Interviewer: The starting design is an antibody Fv against a bacterial DUF6883 domain-containing protein.

Target: MKLPRNREAIVPERKITEYLLSESHPVGKAKARYFRALGYSERNASQLKEDLTAIAVTYEVTEMIDTPFGRKYVVDGALATPGGIKARVRTVWIVEAGEDISRFVTAYPREEENRGVESD

Starting design: VH: QVQLVQSGAEVKKPGASVKVSCKGSGYTFTKYKIHWVRQAPGQRLEWIGEINVGRGSTYYNQKFKGRVTLTVDISASTAYMELSSLRSEDTAVYYCAREPPSRELLGAFDVWGQGTLVTVSS VL: DVVMTQSPLSLPVTPGEPASISCRSSQSLFDYDGDNILNWYLQKPGQSPQLLIYGGSNRFSGVPDRFSGSGSGTDFTLKISRVEAEDVGVYYCMQAVLYPLTFGQGTKVEIK

Modelled complex:
């Protein structure tokens, strides 16, 4: 299945500039180092937003988790990064209770554990 | 004045069921969630489940393994908790509590009912 | 399940003196929006619980300013700057970031 209303998924600007790219954010600074190493910065923050939105549109939901504030959806996918590397990432989205639109929560490297992953 | 008023104390035998009512007044009943929480003698508070009154959706603590059912009667502004297959360890005070919509109080319960003592004994 | 651990479990205090209660969670209580989903309740003797603090540090309407909450992530503190006789009871922290919602063991505050 795909993320609900995936073409309308919201990636708040602050999640890009103040979390994913902020090296001073107490929770997100390791993620900021990761995404900056892929070639993202303040200068192309909108590209990171677009690339995360493309994951929501392109790839299928791998997990759903109910929480008190809404349903979380995990979407694993690949970023075509500015540095020319395809990076596998796990993205997390939420549909808040009482809403019908998905909002971006976080993203981080998707490292496959030592289990087999078959090609297409 | 905002209130949650619960039904009176119950004495039950093991294997029976109990249905506790929680009547809300002084606010728009359908805009809030109702939670159920119990407290056995000398024990901590234990969350049982929630019902979104306006949507009718429920979520239960899996510890109760389908023994609990939460319902509402919107026209009576009343929430119900039914607990079946009662055991002696279900002896507790049962509370209802409301949660404001969205993230107004970040998941907190701002109004609680007075509690209903349910005693399960042979 | 998220385990909530309070300390101390019993806290006798002299009237007019400060009190401090710790609550620690087994997992981070940050939600998707960066808020701490940690709430404090007081259950006075013979009464239902009442809300004191929500979101780790926000006083609920009508709660005296001698009550304050602090902390983030996994470690939280409730402080009473000067304990009064009406503050006697059991204090509970609760997390609401993940199902099932869970409470700490409670801290019984008494006047000595």
């Amino acid at each position: 299945m795909k993320l609900p209303r995936n073409r309308e998924a919201i990636v708040p600007e602050r999640k890009i500039t103040e979390y994913l790219l902020s090296e001073s954010h107490p929770v997100g600074k390791a993620k900021a180092r990761y995404f900056r190493a892929l070639g993202y910065s303040e200068r192309n923050a909108s590209q990171l937003k677009e690339d995360l939105t493309a994951i929501a549109v392109t790839y299928e939901v791998t997990e759903m988790i109910d929480t008190p504030f809404g349903r979380k959806y995990v979407v694993d996918g690949a970023l075509a990064t500015p540095g020319g590397i395809k990076a596998r990432v796990r993205t997390v989205w939420i549909v808040e209770a009482g809403e019908d639109i998905s909002r971006f929560v976080t993203a981080y490297p998707r490292e496959e554990e030592n289990r087999g992953v078959e090609s297409d | 004045q905002v209130q949650l008023v619960q039904s009176g104390a119950e004495v039950k035998k093991p294997g029976a069921s109990v249905k506790v009512s929680c009547k809300g007044s002084g606010y728009t009943f359908t805009k809030y969630k109702i939670h159920w929480v119990r407290q056995a003698p000398g024990q901590r508070l234990e969350w049982i489940g929630e019902i979104n009154v306006g949507r009718g959706s429920t979520y239960y603590n899996q510890k109760f393994k389908g023994r609990v059912t939460l319902t509402v009667d919107i026209s009576a502004s009343t929430a119900y908790m039914e607990l079946s297959s009662l055991r002696s360890e279900d002896t507790a005070v049962y509370y209802c509590a409301r949660e404001p919509p969205s993230r107004e109080l970040l998941g907190a319960f701002d109004v609680w009912g007075q509690g209903t003592l349910v005693t399960v004994s042979s | 399940d998220v385990v909530m651990t309070q300390s101390p479990l019993s806290l006798p205090v002299t009237p007019g003196e400060p009190a401090s209660i710790s609550c620690r969670s087994s997992q981070s209580l940050f939600d998707y929006d960066g808020d701490n989903i940690l709430n404090w309740y007081l259950q006075k003797p013979g009464q239902s619980p009442q809300l004191l603090i929500y979101g780790g540090s926000n006083r609920f309407s009508g709660v005296p300013d001698r009550f304050s909450g602090s902390g983030s992530g996994t470690d939280f503190t409730l402080k009473i700057s000067r304990v009064e006789a009406e503050d006697v009871g059991v204090y509970y922290c609760m997390q609401a970031v993940l199902y099932p919602l869970t409470f700490g063991q409670g801290t019984k505050v008494e006047i000595k």

How does it sit?

Designer: Every structure and outcome here is computed, and none of these antibodies has been made or measured. Numbering runs sequentially along each chain.

Light Tyr32, in CDR-L1, nestles against target Phe69, Ile94, Glu96 and Val105, while light Asp33 pairs with target Arg14. Light Ile37 and heavy Arg103 also lean on target Phe69. Light Tyr99 lies along target Asp66, Thr67 and Pro68, and heavy Lys33 hydrogen-bonds to that proline's backbone.

Interviewer: What does light Y32W do?

Designer: Besides packing, the tyrosine hydrogen-bonds to target Glu96 and, through its backbone, to target Lys15. With tryptophan, predicted affinity falls. No reliable placement emerges, so I can only suspect that the larger ring fits badly.

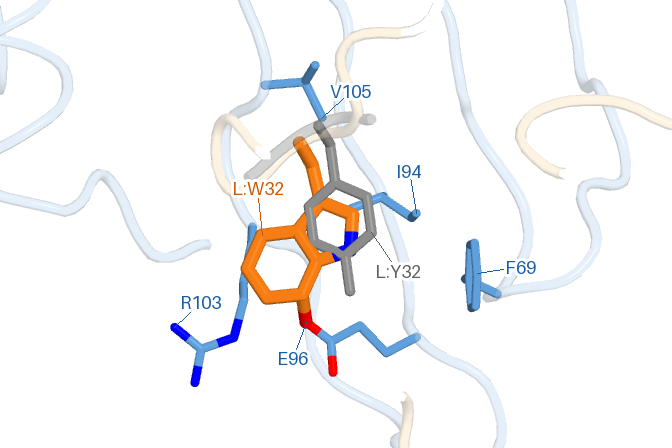
Light Y32W, with the old side chain gray, the new one orange, and target residues, including Phe69, Ile94 and Glu96, blue. These views use one predicted model apiece and draw its polar contacts as dashes; the text goes by what most predictions agree on, which may be fewer bonds.

Interviewer: And light L98Y, in CDR-L3?

Designer: The leucine just grazes target Pro68. This candidate is a poorer predicted binder, and its position on the target is too uncertain to show why.

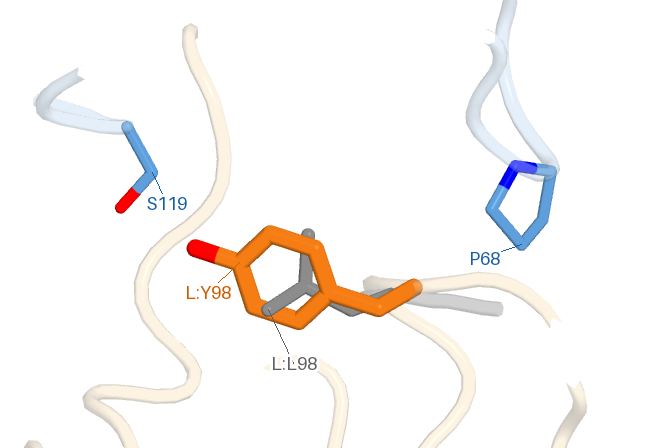
Light L98Y with target Pro68 and Ser119.

Interviewer: What about light D31S, in CDR-L1?

Designer: The aspartate makes only glancing contact with target Phe69. Serine brings a predicted loss, so the starting design remains the incumbent. There is no trustworthy pose to interpret, though the aspartate might help shape its loop.

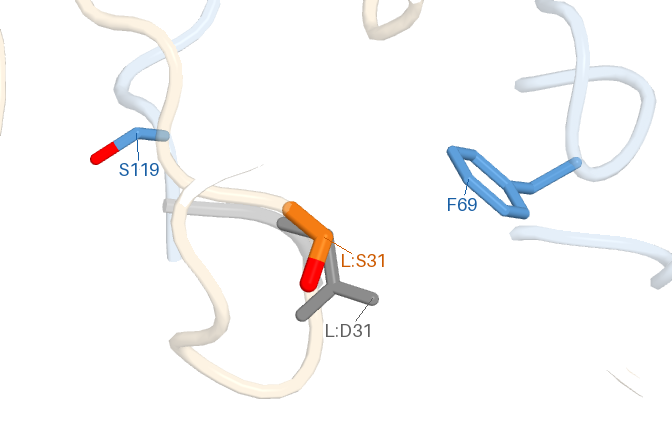
Light D31S with target Phe69 and Ser119.

Interviewer: How does heavy N52I fare?

Designer: This CDR-H2 asparagine has no consistent partner on the target. Predicted affinity rises, and the candidate becomes the incumbent. Isoleucine brushes target Ala97 and Gly98. Elsewhere, heavy Arg55 gains a salt bridge to target Asp100, and light Leu101 settles against target Pro68. A nonpolar side chain may suit the small residues of that loop and help its neighbours seat.

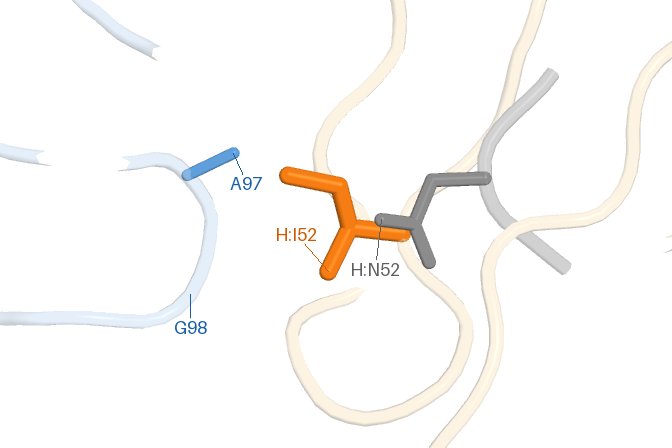
Heavy N52I with target Ala97 and Gly98.

Interviewer: What happens with light D33E?

Designer: The aspartate forms a salt bridge with target Arg14. Glutamate gives a predicted gain and is carried forward. It keeps the bridge, although it lies near the similarly charged target Glu96. Its extra reach may improve the pairing enough to outweigh that repulsion.

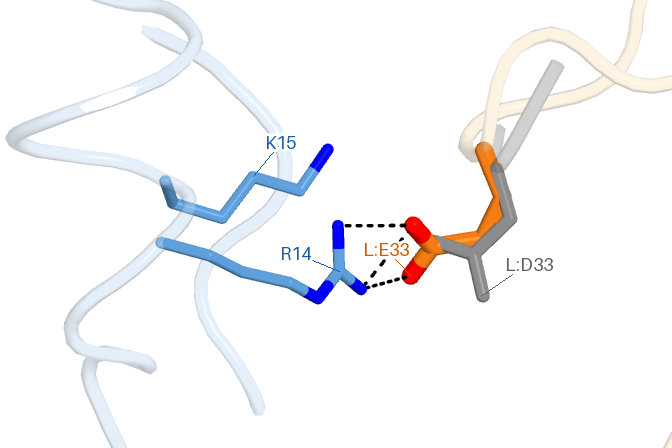
Light D33E with target Arg14 and Lys15.

Interviewer: And light E33Q at the same position?

Designer: That replaces the acid facing target Arg14 and Glu96 with a neutral amide of similar size. Predicted affinity falls. Glutamine only skims those residues, the salt bridge is gone, and light Tyr32 loses its backbone hydrogen bond to target Lys15. The attraction seems worth more than relief from the repulsion.

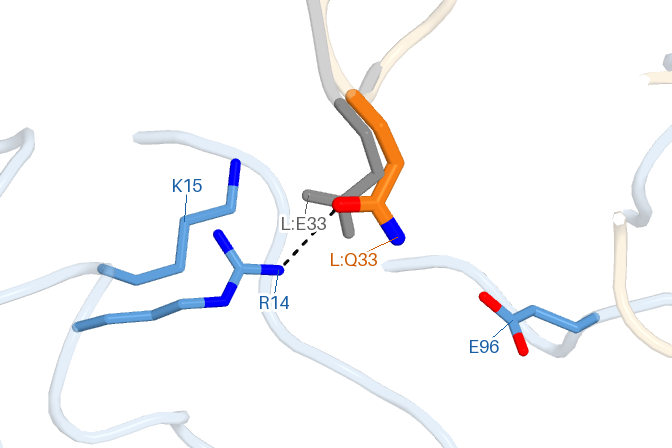
Light E33Q with target Arg14, Lys15 and Glu96.

Interviewer: What about heavy G107F, in CDR-H3?

Designer: The glycine is in faint contact with target Phe69. The predicted loss is large, and the complex cannot be modelled with confidence. Perhaps there is no room for a ring, or the loop needs glycine's backbone freedom.

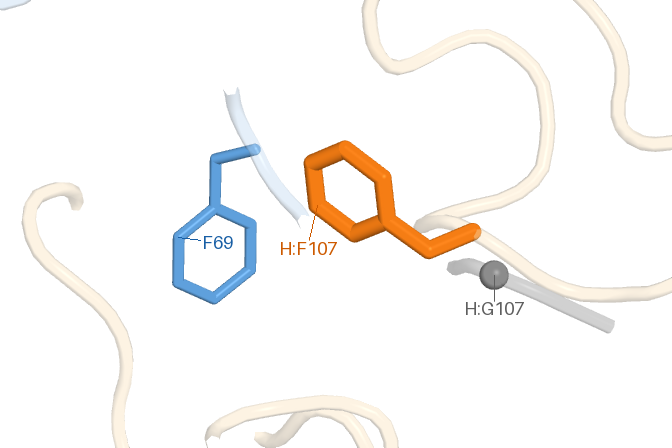
Heavy G107F with target Phe69.

Interviewer: How does heavy Y59F compare?

Designer: This CDR-H2 tyrosine rests against target Asp66. Predicted affinity is essentially unchanged, so the incumbent stays. Phenylalanine makes the same contact, suggesting that the hydroxyl adds little here.

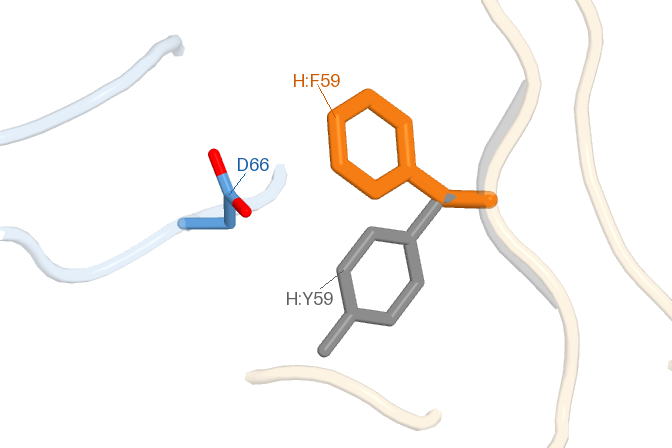
Heavy Y59F with target Asp66.

Interviewer: What comes of light E33Y?

Designer: The incumbent's glutamate bridges to target Arg14, close to target Glu96. Tyrosine makes a far poorer predicted binder. It hydrogen-bonds to Glu96 but gives up the bridge, and heavy Arg55 also loses its pairing with target Asp100. As with glutamine, the missing negative charge is a likely cause, perhaps compounded by bulk.

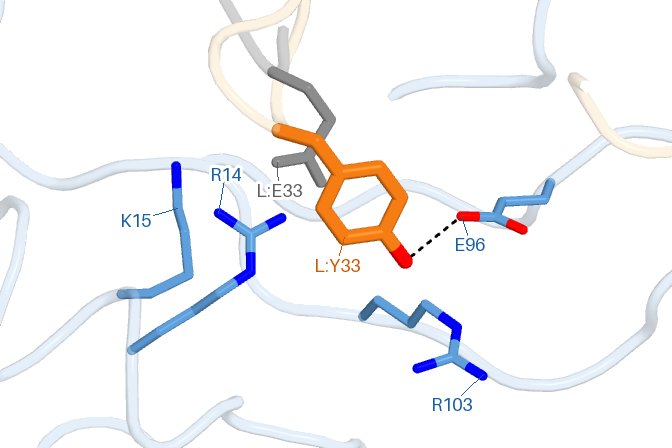
Light E33Y with target Arg14, Lys15, Glu96 and Arg103.

Interviewer: And light Y32F, next door?

Designer: The tyrosine sits on the patch around target Ile94 and hydrogen-bonds to target Glu96. Without the hydroxyl, predicted affinity falls sharply. The packing and backbone bond survive, but the bond to Glu96 disappears, and heavy Arg55 loses its polar links to target Gly98 and Asp100. This hydroxyl appears to help hold the wider interface in position.

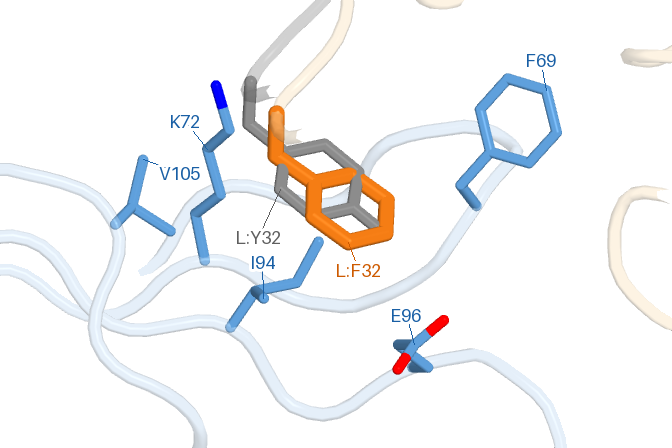
Light Y32F with target Phe69, Lys72, Ile94, Glu96 and Val105.

Interviewer: What does heavy P101L do?

Designer: This CDR-H3 proline makes no lasting contact with the target. The mutation yields a predicted gain and joins the incumbent. Leucine reaches target Ala97, plausibly adding nonpolar contact on the loop that heavy Ile52 meets. Releasing proline's backbone constraint could also contribute.

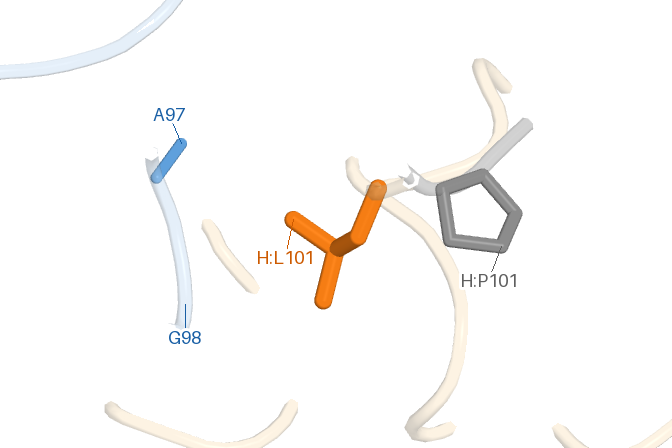
Heavy P101L with target Ala97 and Gly98.

Interviewer: How about heavy R55K, in CDR-H2?

Designer: The arginine lies against target Gly98, hydrogen-bonds to its backbone and pairs with target Asp100. Predicted affinity holds about level, and arginine stays. Lysine preserves the packing and salt bridge while shifting the hydrogen bond to the backbone of target Glu99. Either long, positive side chain seems to serve.

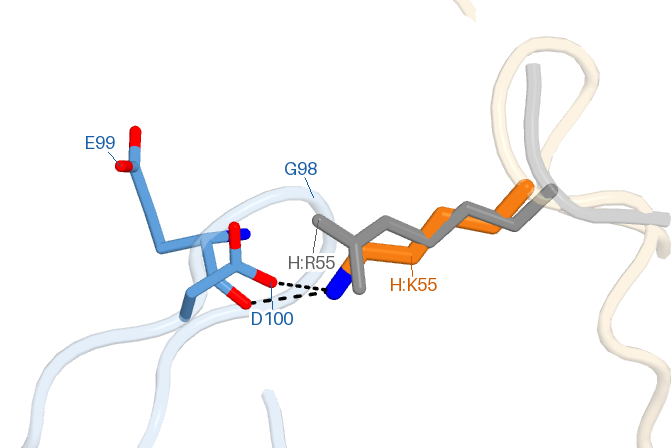
Heavy R55K with target Gly98, Glu99 and Asp100.

Interviewer: And light F30Y, in CDR-L1?

Designer: The phenylalanine touches target Val27 in the starting design but has no regular partner in the incumbent. There is no clear predicted gain or loss, so the mutation is left out. Tyrosine finds no steady contact either, which probably explains the indifference.

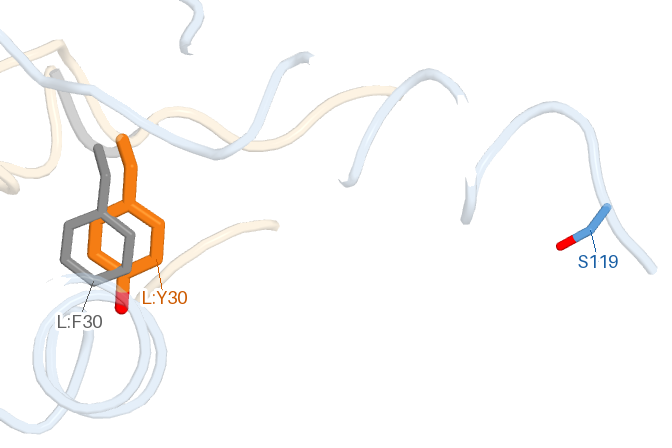
Light F30Y with target Ser119.

Interviewer: What happens with light Y32I?

Designer: The tyrosine still spans target Phe69, Ile94, Glu96 and Val105, with hydrogen bonds to Glu96 and Lys15. Isoleucine causes a large predicted loss. It touches target Lys72, Ile94 and Val105, but the hydrogen bonds vanish, and both it and light Asp31 lose their packing against target Phe69. Taken with the other replacements, this suggests that hydrophobicity alone is insufficient here.

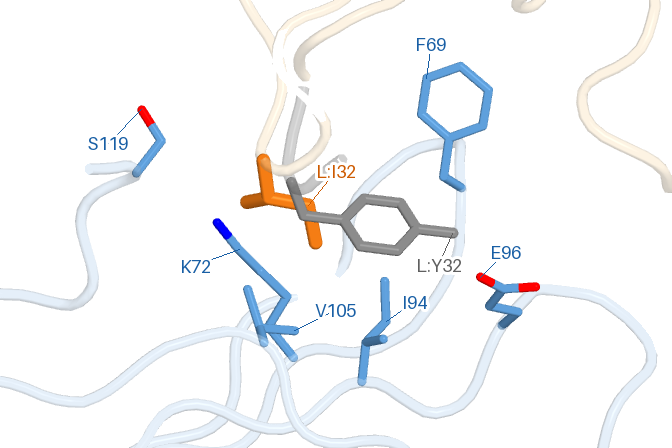
Light Y32I with target Phe69, Lys72, Ile94, Glu96 and Val105.

Interviewer: Which design is best overall?

Designer: The one carrying heavy N52I + heavy P101L + light D33E. It is a far better predicted binder than the start, with moderate confidence in its modelled interface.

Final design: VH: QVQLVQSGAEVKKPGASVKVSCKGSGYTFTKYKIHWVRQAPGQRLEWIGEIIVGRGSTYYNQKFKGRVTLTVDISASTAYMELSSLRSEDTAVYYCAREPLSRELLGAFDVWGQGTLVTVSS VL: DVVMTQSPLSLPVTPGEPASISCRSSQSLFDYEGDNILNWYLQKPGQSPQLLIYGGSNRFSGVPDRFSGSGSGTDFTLKISRVEAEDVGVYYCMQAVLYPLTFGQGTKVEIK

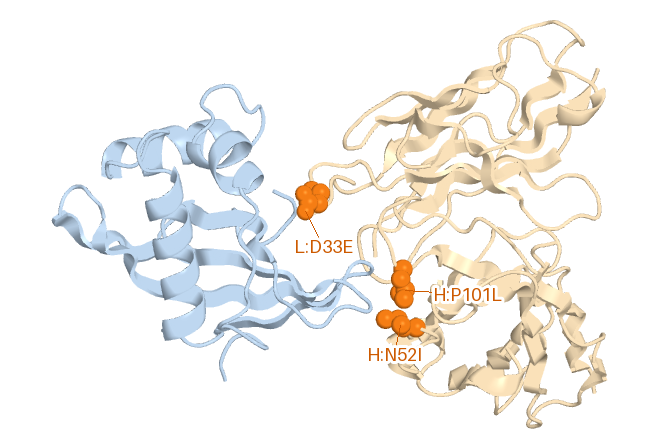
The final complex, with the target pale blue, the binder pale orange, and the side chains that differ from the start as orange spheres.

Interviewer: So what does this target want from a binder?

Designer: The predictions favor tyrosine at light 32, offering a ring to target Phe69, Ile94 and Val105 and a hydroxyl to target Glu96. They favor an acid at light 33, preferably glutamate, for target Arg14, and accept arginine or lysine at heavy 55 for target Asp100. Nonpolar heavy Ile52 and Leu101 suit target Ala97, where both end up packed.

Along target Asp66 to Phe69, either tyrosine or phenylalanine serves at heavy 59. Heavy Lys33 and Arg103 and light Ile37, Tyr99 and Leu101 also cover that stretch, though no candidate probes their preferences.

The predictions argue against replacing light Tyr32, even conservatively, neutralizing light 33, or putting a bulky ring at heavy Gly107. They also favor keeping light Asp31 and Leu98, a reminder that faint contact does not make a residue free to change.